# Nanobody variants against a Paraburkholderia plasmid stabilization protein

An isoleucine at the very end of the chain was the most distinctive residue of this site on the plasmid stabilization protein from Paraburkholderia. It sat on a short tail following a leucine-rich helix, and the rest of the site was made up largely of a loop bearing methionine and phenylalanine and a patch of strands.

Target sequence: MTHRVVILESAEDDIREIRRYVVSQFGQNTWSQTWSTLKQTIRRLADFPDSGGRVDELRELNMIQFRQVISGANRVVYQVADDMVYVHVVCDSRMDLTALLHRRLLRSI

Starting nanobody: QLQLVESGGGLVQAGGSMRLSCAASRNVGFDIMGWHRQAPGKQRELVAKIWHGLTLYADSVKGRFTISRDNTKNTVYLQMNSLKVEDTAVYYCAALLLVTGKSYWGQGTQVTVSS

Modelled complex:
């Protein structure tokens, strides 16, 4: 059973931010490798949507539907609903996810 | 297209309570929902937002207002307690659809708090 993977606008913004940082600090070749690994990780969710672990910090917020997978130094936070996988966040795995989501909510509509 | 329809507004005495409802024309349980308000002669301002279990409130309403949602009815609520005259405004429901990045607004409902 293959799911359809959708990268939400917020996660696309995340990826652009990571690209900007990686290119600036480490150069284009490092970004190409990072992006290749990240793409592969995200694409595998189509076939293995349940492969991600729980996101403990979101359980406290009753957001138990989210899972995460690791891609190098980054994590991909996603939600499975029906035959869809929605990628919500791509960030450094050490980043405070709860703080990131609060800032995202503050800056939205 | 998404349509948002507010209801529940009206006249209430200071210190009273009121509950606003916002009915969405389709499932919005995935998206960021919120309430904004605009008092006469003032800019529209955030009142409250909700995304799943995460909520955020303007300082002026913390402890008095509660945002909630019922995804089975595609409805978002704003419970307003301890109302003050300065809460008088048109209240708008808003949605940010996360798949598209597009935002939608309702037509507003008037809340008038008399002393």
């Amino acid at each position: 059973m293959t799911h359809r993977v959708v990268i939400l606008e917020s996660a696309e913004d995340d990826i652009r931010e990571i690209r900007r940082y990686v290119v600036s600090q480490f150069g284009q070749n490092t970004w190409s490798q990072t992006w290749s690994t990240l793409k592969q990780t995200i694409r595998r969710l189509a076939d293995f949507p349940d492969s991600g672990g729980r996101v403990d910090e979101l359980r406290e917020l009753n957001m138990i539907q989210f899972r995460q997978v690791i891609s190098g130094a980054n994590r991909v936070v996603y939600q499975v609903a029906d035959d869809m996988v929605y990628v919500h966040v791509v960030c450094d795995s050490r980043m405070d996810l709860t703080a990131l989501l609060h800032r995202r909510l503050l800056r939205s509509i | 297209q998404l349509q948002l329809v507010e209801s529940g507004g009206g006249l209430v005495q200071a210190g009273g309570s009121m509950r606003l409802s916002c009915a969405a024309s389709r499932n919005v349980g995935f998206d960021i929902m919120g309430w904004h308000r605009q008092a006469p002669g003032k800019q529209r301002e955030l009142v409250a937002k909700i995304w799943h279990g995460l909520t955020l409130y303007a300082d002026s309403v913390k402890g008095r207002f509660t945002i909630s949602r019922d995804n089975t009815k595609n409805t978002v609520y704003l419970q307003m307690n301890s109302l003050k005259v300065e809460d008088t405004a048109v209240y708008y429901c808003a949605a940010l659809l996360l798949v598209t990045g597009k935002s939608y607004w309702g037509q507003g409902t008037q809340v008038t708090v008399s002393s």

Every structure and every effect on binding described here was computed, and none was measured. Each candidate was made from, and compared with, the best design up to that point, called the reference. Residues are numbered sequentially along each chain, without an antibody numbering scheme.

1. F30Y, in CDR1, came out behind the starting design in the prediction. The binder's Phe30 had rested against Gln79 and Tyr86 on the target's strands, whereas the tyrosine variant could not be placed reliably. The only addition was a hydroxyl, so the site may have lacked room or a hydrogen-bond partner for it.

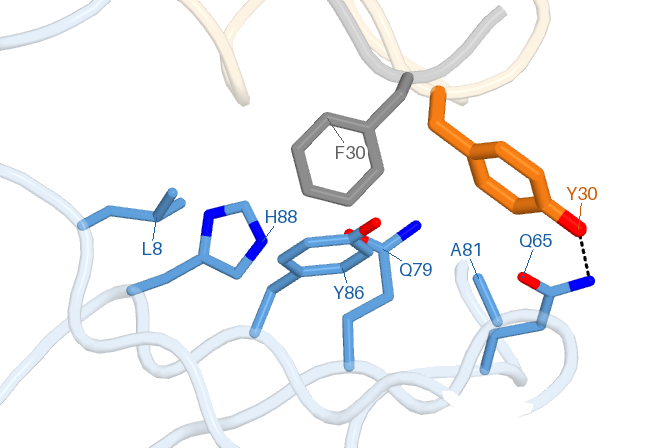
F30Y is shown near target Gln79, Tyr86 and His88, with the old side chain gray, the new one orange and target residues blue. Only one of the repeated predictions is pictured each time, with dashes for its possible hydrogen bonds; only those that persist from model to model count as bonds in the text.

2. I32M/K49I/W51Y was expected to reduce affinity greatly. In the reference, Ile32 of CDR1 touched target Leu105 and Ser108. In CDR2, Lys49 hydrogen-bonded to the target backbone at Leu105, Leu106, Ser108 and Ile109, while Trp51 lay against target Met63, Phe66 and Leu101. The candidate gave up the lysine's amine and shrank the aromatic ring, but no dependable complex emerged and the blame could not be divided.

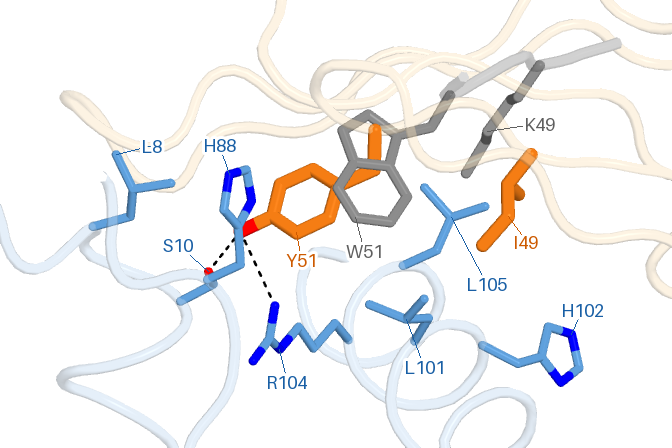
W51Y and K49I are shown with target His88, Leu101, His102 and Leu105.

3. For K49S/T55L/A94M/V99L, the predicted effect was strongly negative, and the binding geometry was uncertain. Serine was probably too short to reach the backbone that Lys49 had held. However, the binder also gained bulk at Thr55 and Ala94, which had grazed target Leu105 and Ile109 respectively, and at Val99, which had met target Leu8 and Tyr86. Crowding was therefore another possible cause.

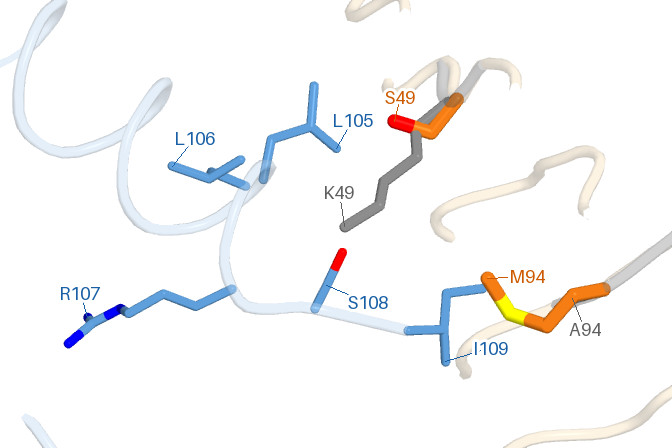
K49S and A94M are laid onto the reference pose beside target Leu105 through Ile109.

4. L56I/L96I/V99I was less likely to bind, by the model. Leu56 of CDR2 had covered target Leu105 and Leu106, while in CDR3 Leu96 met target Ile109 and Val99 met target Leu8 and Tyr86. All the replacements stayed aliphatic, which suggested a problem of shape, though there was no trustworthy structure to show where.

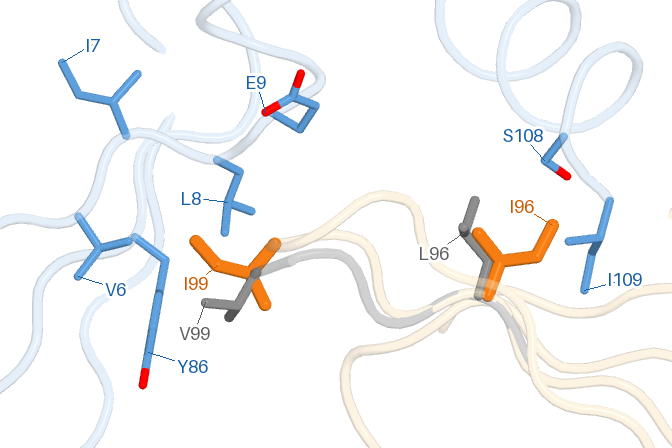
V99I and L96I are superimposed on the reference pose with target Leu8, Tyr86 and Ile109.

5. L56I alone was expected to enhance affinity and became the reference. The isoleucine kept the contacts with target Leu105 and Leu106 and added His102, a turn earlier on the same helix. Branching closer to the backbone apparently suited that helical face. The result also pointed to the CDR3 replacements as the likely trouble in the previous candidate.

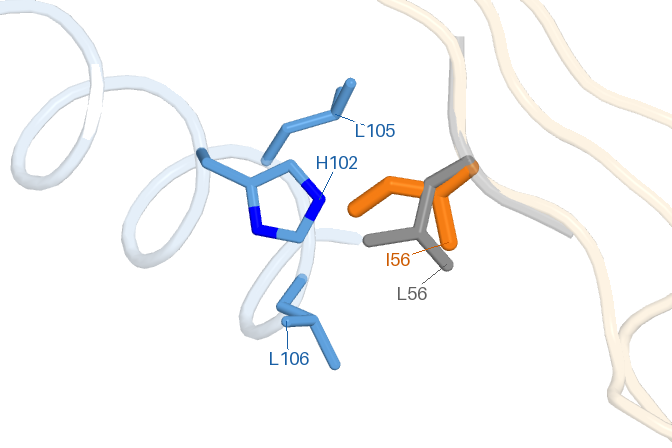
L56I is shown against target His102, Leu105 and Leu106.

6. G53W, in CDR2, had a negative predicted effect. Glycine had only brushed target Leu61 and Met63. Tryptophan settled against Leu61, but the neighbouring binder residue His52 lost its hydrogen bond to target Gln65. The rigid indole may have gained its contact by shifting the loop.

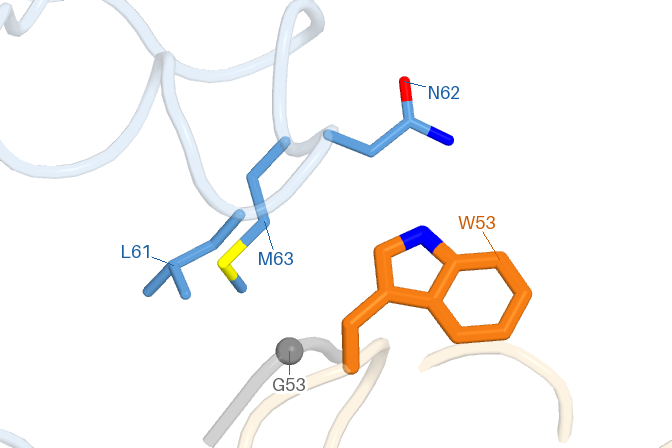
G53W appears beside target Leu61, Asn62 and Met63.

7. G53M came out about level in the prediction and was not kept. The flexible methionine lay against target Met63, which glycine had scarcely reached. The position could evidently accept a side chain, although the added contact brought no clear benefit.

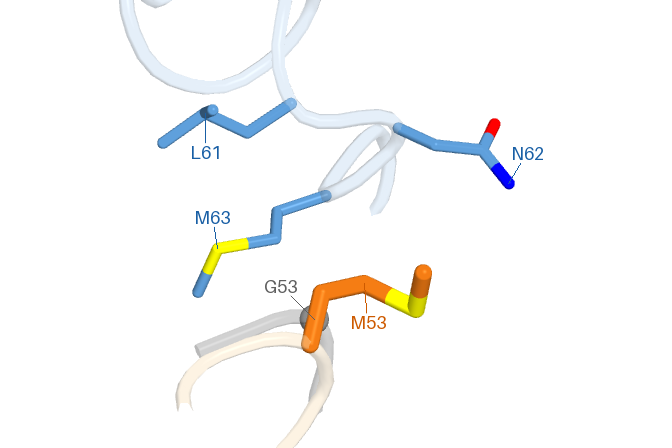
G53M is drawn with target Leu61, Asn62 and Met63.

8. W51F left the expected affinity essentially unchanged, so the reference kept tryptophan. The indole had spanned target Met63, Phe66, His88 and Leu101, while the smaller ring touched Met63 and Leu105. Elsewhere, binder Phe30 traded target Tyr86 for Gln65, binder His52 lost its hydrogen bond to that glutamine, and binder Gly53 gained a backbone hydrogen bond with target Leu61. These gains and losses may have cancelled.

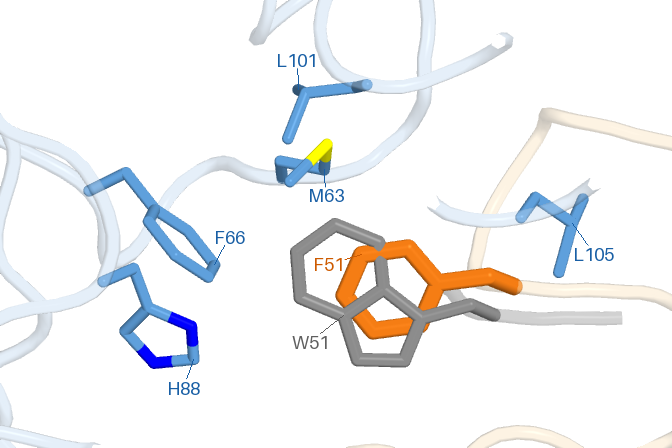
W51F is shown among target Met63, Phe66, His88, Leu101 and Leu105.

9. F30L/K49V/A95M came out far ahead in the prediction and became the reference. Where Phe30 had reached target Leu8, Gln79, Tyr86 and His88, leucine kept only Tyr86. Val49 gave up the lysine's hydrogen bonds and sat against target Leu105 and Ile109, while Met95 in CDR3, like the alanine before it, hardly met Ile109. Binder His36 now touched that terminal isoleucine and hydrogen-bonded to its backbone, and binder Ile32 gained target Ser108. In CDR3, Leu96 lost target Ile109 and Val99 lost target Tyr86. The new hold on the tail may have compensated for the lysine, but the contacts did not explain so large a gain.

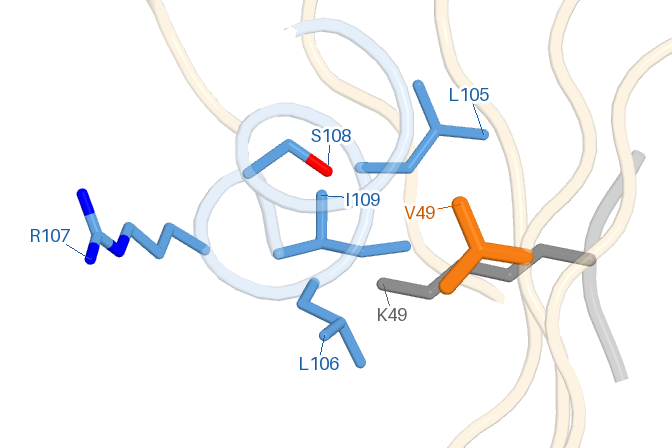
K49V is shown beside the target stretch from Leu105 to Ile109.

10. V49K/H52Q/G53M/M95L was more likely to bind, by the model, and was carried forward. The restored Lys49 again hydrogen-bonded to the target backbone at Leu105, Leu106, Ser108 and Ile109. The end of a helix exposes carbonyl oxygens, which are natural partners for a charged amine. Gln52 preserved the histidine's contacts with target Met63 and Phe66 and its hydrogen bond to Gln65. Binder Met53 leaned on target Met63, and Leu95 stayed at the margin of the interface. In CDR3, Leu96 regained target Ile109 and Val99 picked up target Leu8, while binder Ile32, His36 and Leu54 lost packing against target Ser108, Ile109 and His102, respectively. No single replacement could be credited.

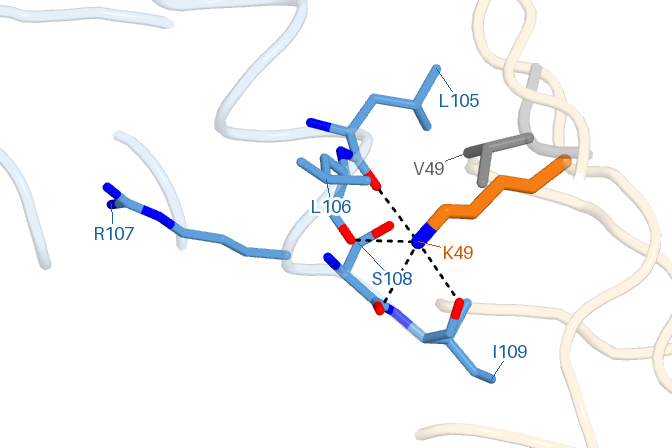
V49K is drawn with target Leu105, Leu106, Ser108 and Ile109.

11. L30F, a return to the starting residue, was expected to reduce affinity. Phenylalanine reached target Leu8 and His88 as well as the Tyr86 that leucine touched, so the extent of contact did not account for the result. This comparison did isolate position 30, and in this background the model preferred the smaller, aliphatic side chain.

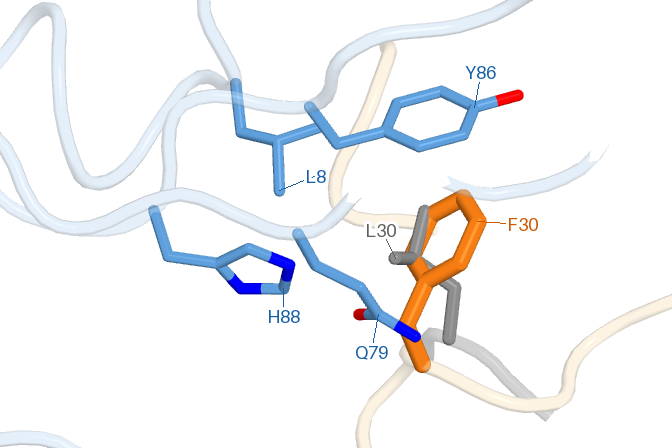
L30F appears with target Leu8, Gln79, Tyr86 and His88.

12. V99W fell far behind in the prediction. Valine had rested on target Leu8, and with tryptophan the model found no convincing arrangement of the complex. The indole was probably too large for this spot. Leucine and isoleucine here had also belonged to losing candidates, although alongside other replacements.

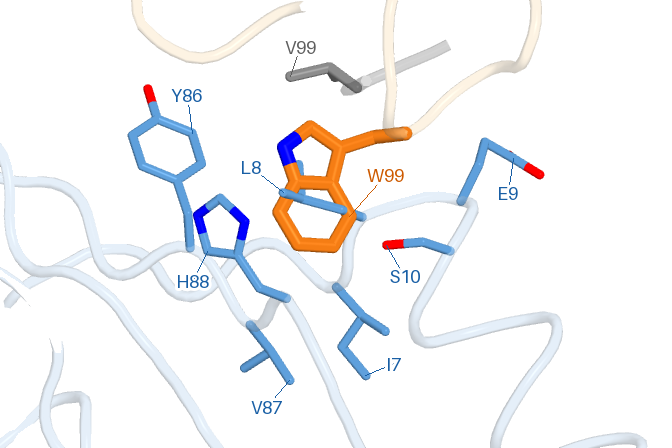
V99W is laid onto the reference pose near target Leu8, Glu9, Tyr86 and His88.

13. W51H/A94H/L98Y made binding much less likely, by the model. Binder Trp51 had contacted target Met63, Phe66, His88, Leu101 and Leu105. In CDR3, Ala94 had sat against target Ile109, and Leu98 had touched target Leu8 while sharing a backbone hydrogen bond with Glu9. Each replacement brought a more polar group to a largely nonpolar contact, a plausible cause that could not be checked without a reliable structure.

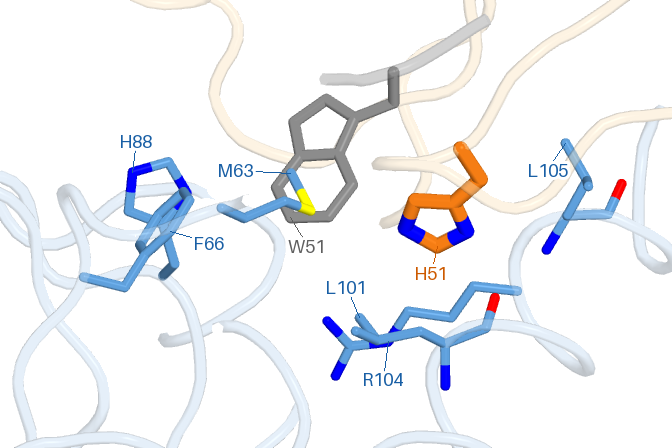
W51H is shown with target Met63, Phe66, His88, Leu101 and Leu105.

14. W51F, tried again on the newer reference, had a negative predicted effect. Phenylalanine retained target Met63, Phe66, His88 and Leu105 but no longer reached Leu101, and binder Leu98 lost its backbone hydrogen bond with target Glu9. Unlike in candidate 8, no new contacts offset the losses, which may be why the same replacement fared differently.

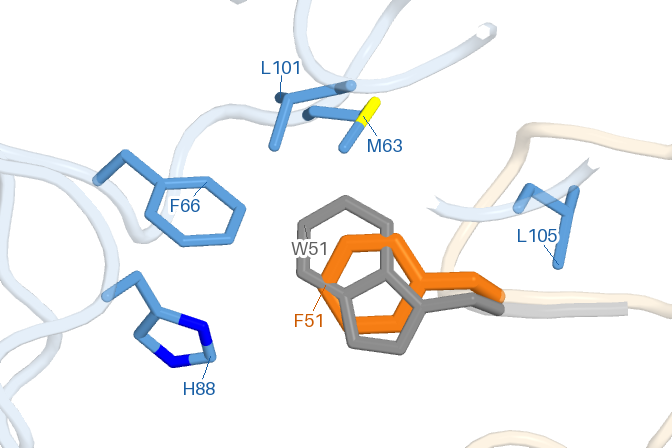
W51F is drawn amid target Met63, Phe66, His88, Leu101 and Leu105.

15. I32V made no appreciable difference to predicted binding and was not adopted. The shorter CDR1 side chain still met target Leu105 and also touched Ser108. Either branched residue seemed adequate where the helix gave way to the tail.

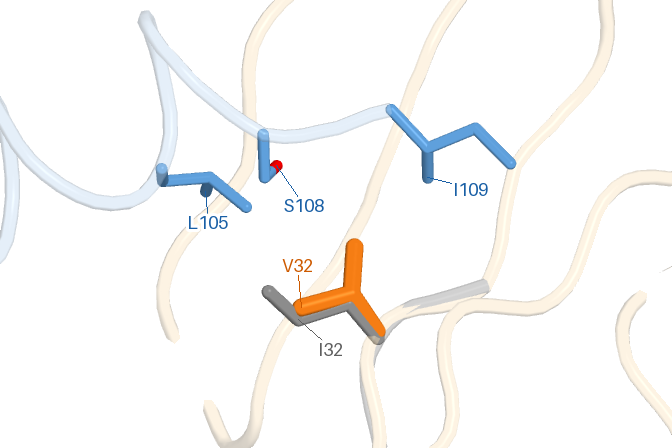
I32V appears next to target Leu105, Ser108 and Ile109.

16. L95D was expected to reduce affinity sharply, and the candidate could not be positioned with confidence. Leucine had only skimmed target Ile109, so lost contact was a poor explanation. Since alanine, methionine and leucine had all been tolerated, a charge here may have disturbed the nanobody's own packing at the base of CDR3.

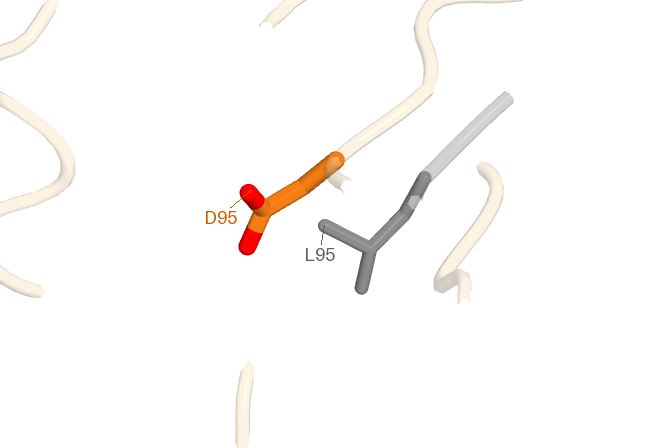
L95D is shown with no target residue close enough to be drawn.

Candidate 10 was the best design overall and came out far ahead of the start in the prediction, with a confidently modelled interface. It differed from the starting nanobody by F30L/H52Q/G53M/L56I/A95L.

Final sequence: QLQLVESGGGLVQAGGSMRLSCAASRNVGLDIMGWHRQAPGKQRELVAKIWQMLTIYADSVKGRFTISRDNTKNTVYLQMNSLKVEDTAVYYCALLLLVTGKSYWGQGTQVTVSS

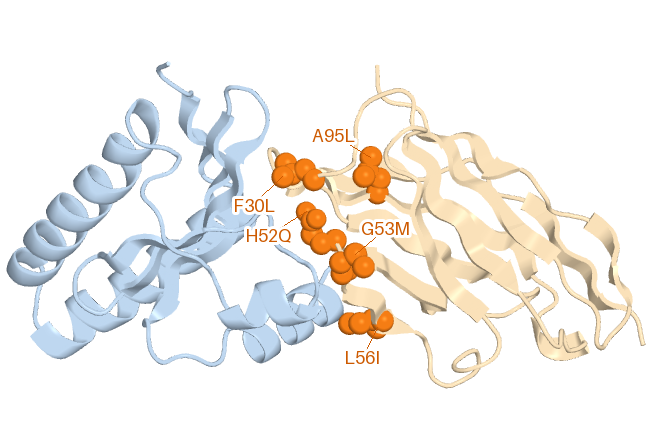
The whole final complex is shown with the target pale blue, the binder pale orange and the side chains that differ from the start as orange spheres.

The predictions favored a mostly hydrophobic binder surface with a few well-placed polar groups. CDR2 carried much of it, with Trp51 spanning the patch between target Met63, Phe66 and the terminal helix, and Leu54 and Ile56 lying along that helix. Binder Lys49 held the backbone at the helix end, although valine also served in one combination, and either glutamine or histidine at 52 bonded to target Gln65. Binder Ala94, Leu96, Ser103 and Trp105 gathered around target Ile109, while Leu98 and Val99 of CDR3 covered target Leu8.

Elsewhere on the binder, the model favored leucine over an aromatic ring at 30, accepted isoleucine or valine at 32, and tolerated glycine or methionine at 53. It disfavored tryptophan at 53 or 99, aspartate at 95 and, in the best design, a smaller ring at 51. A side chain that touched more of this target was not necessarily predicted to bind it better.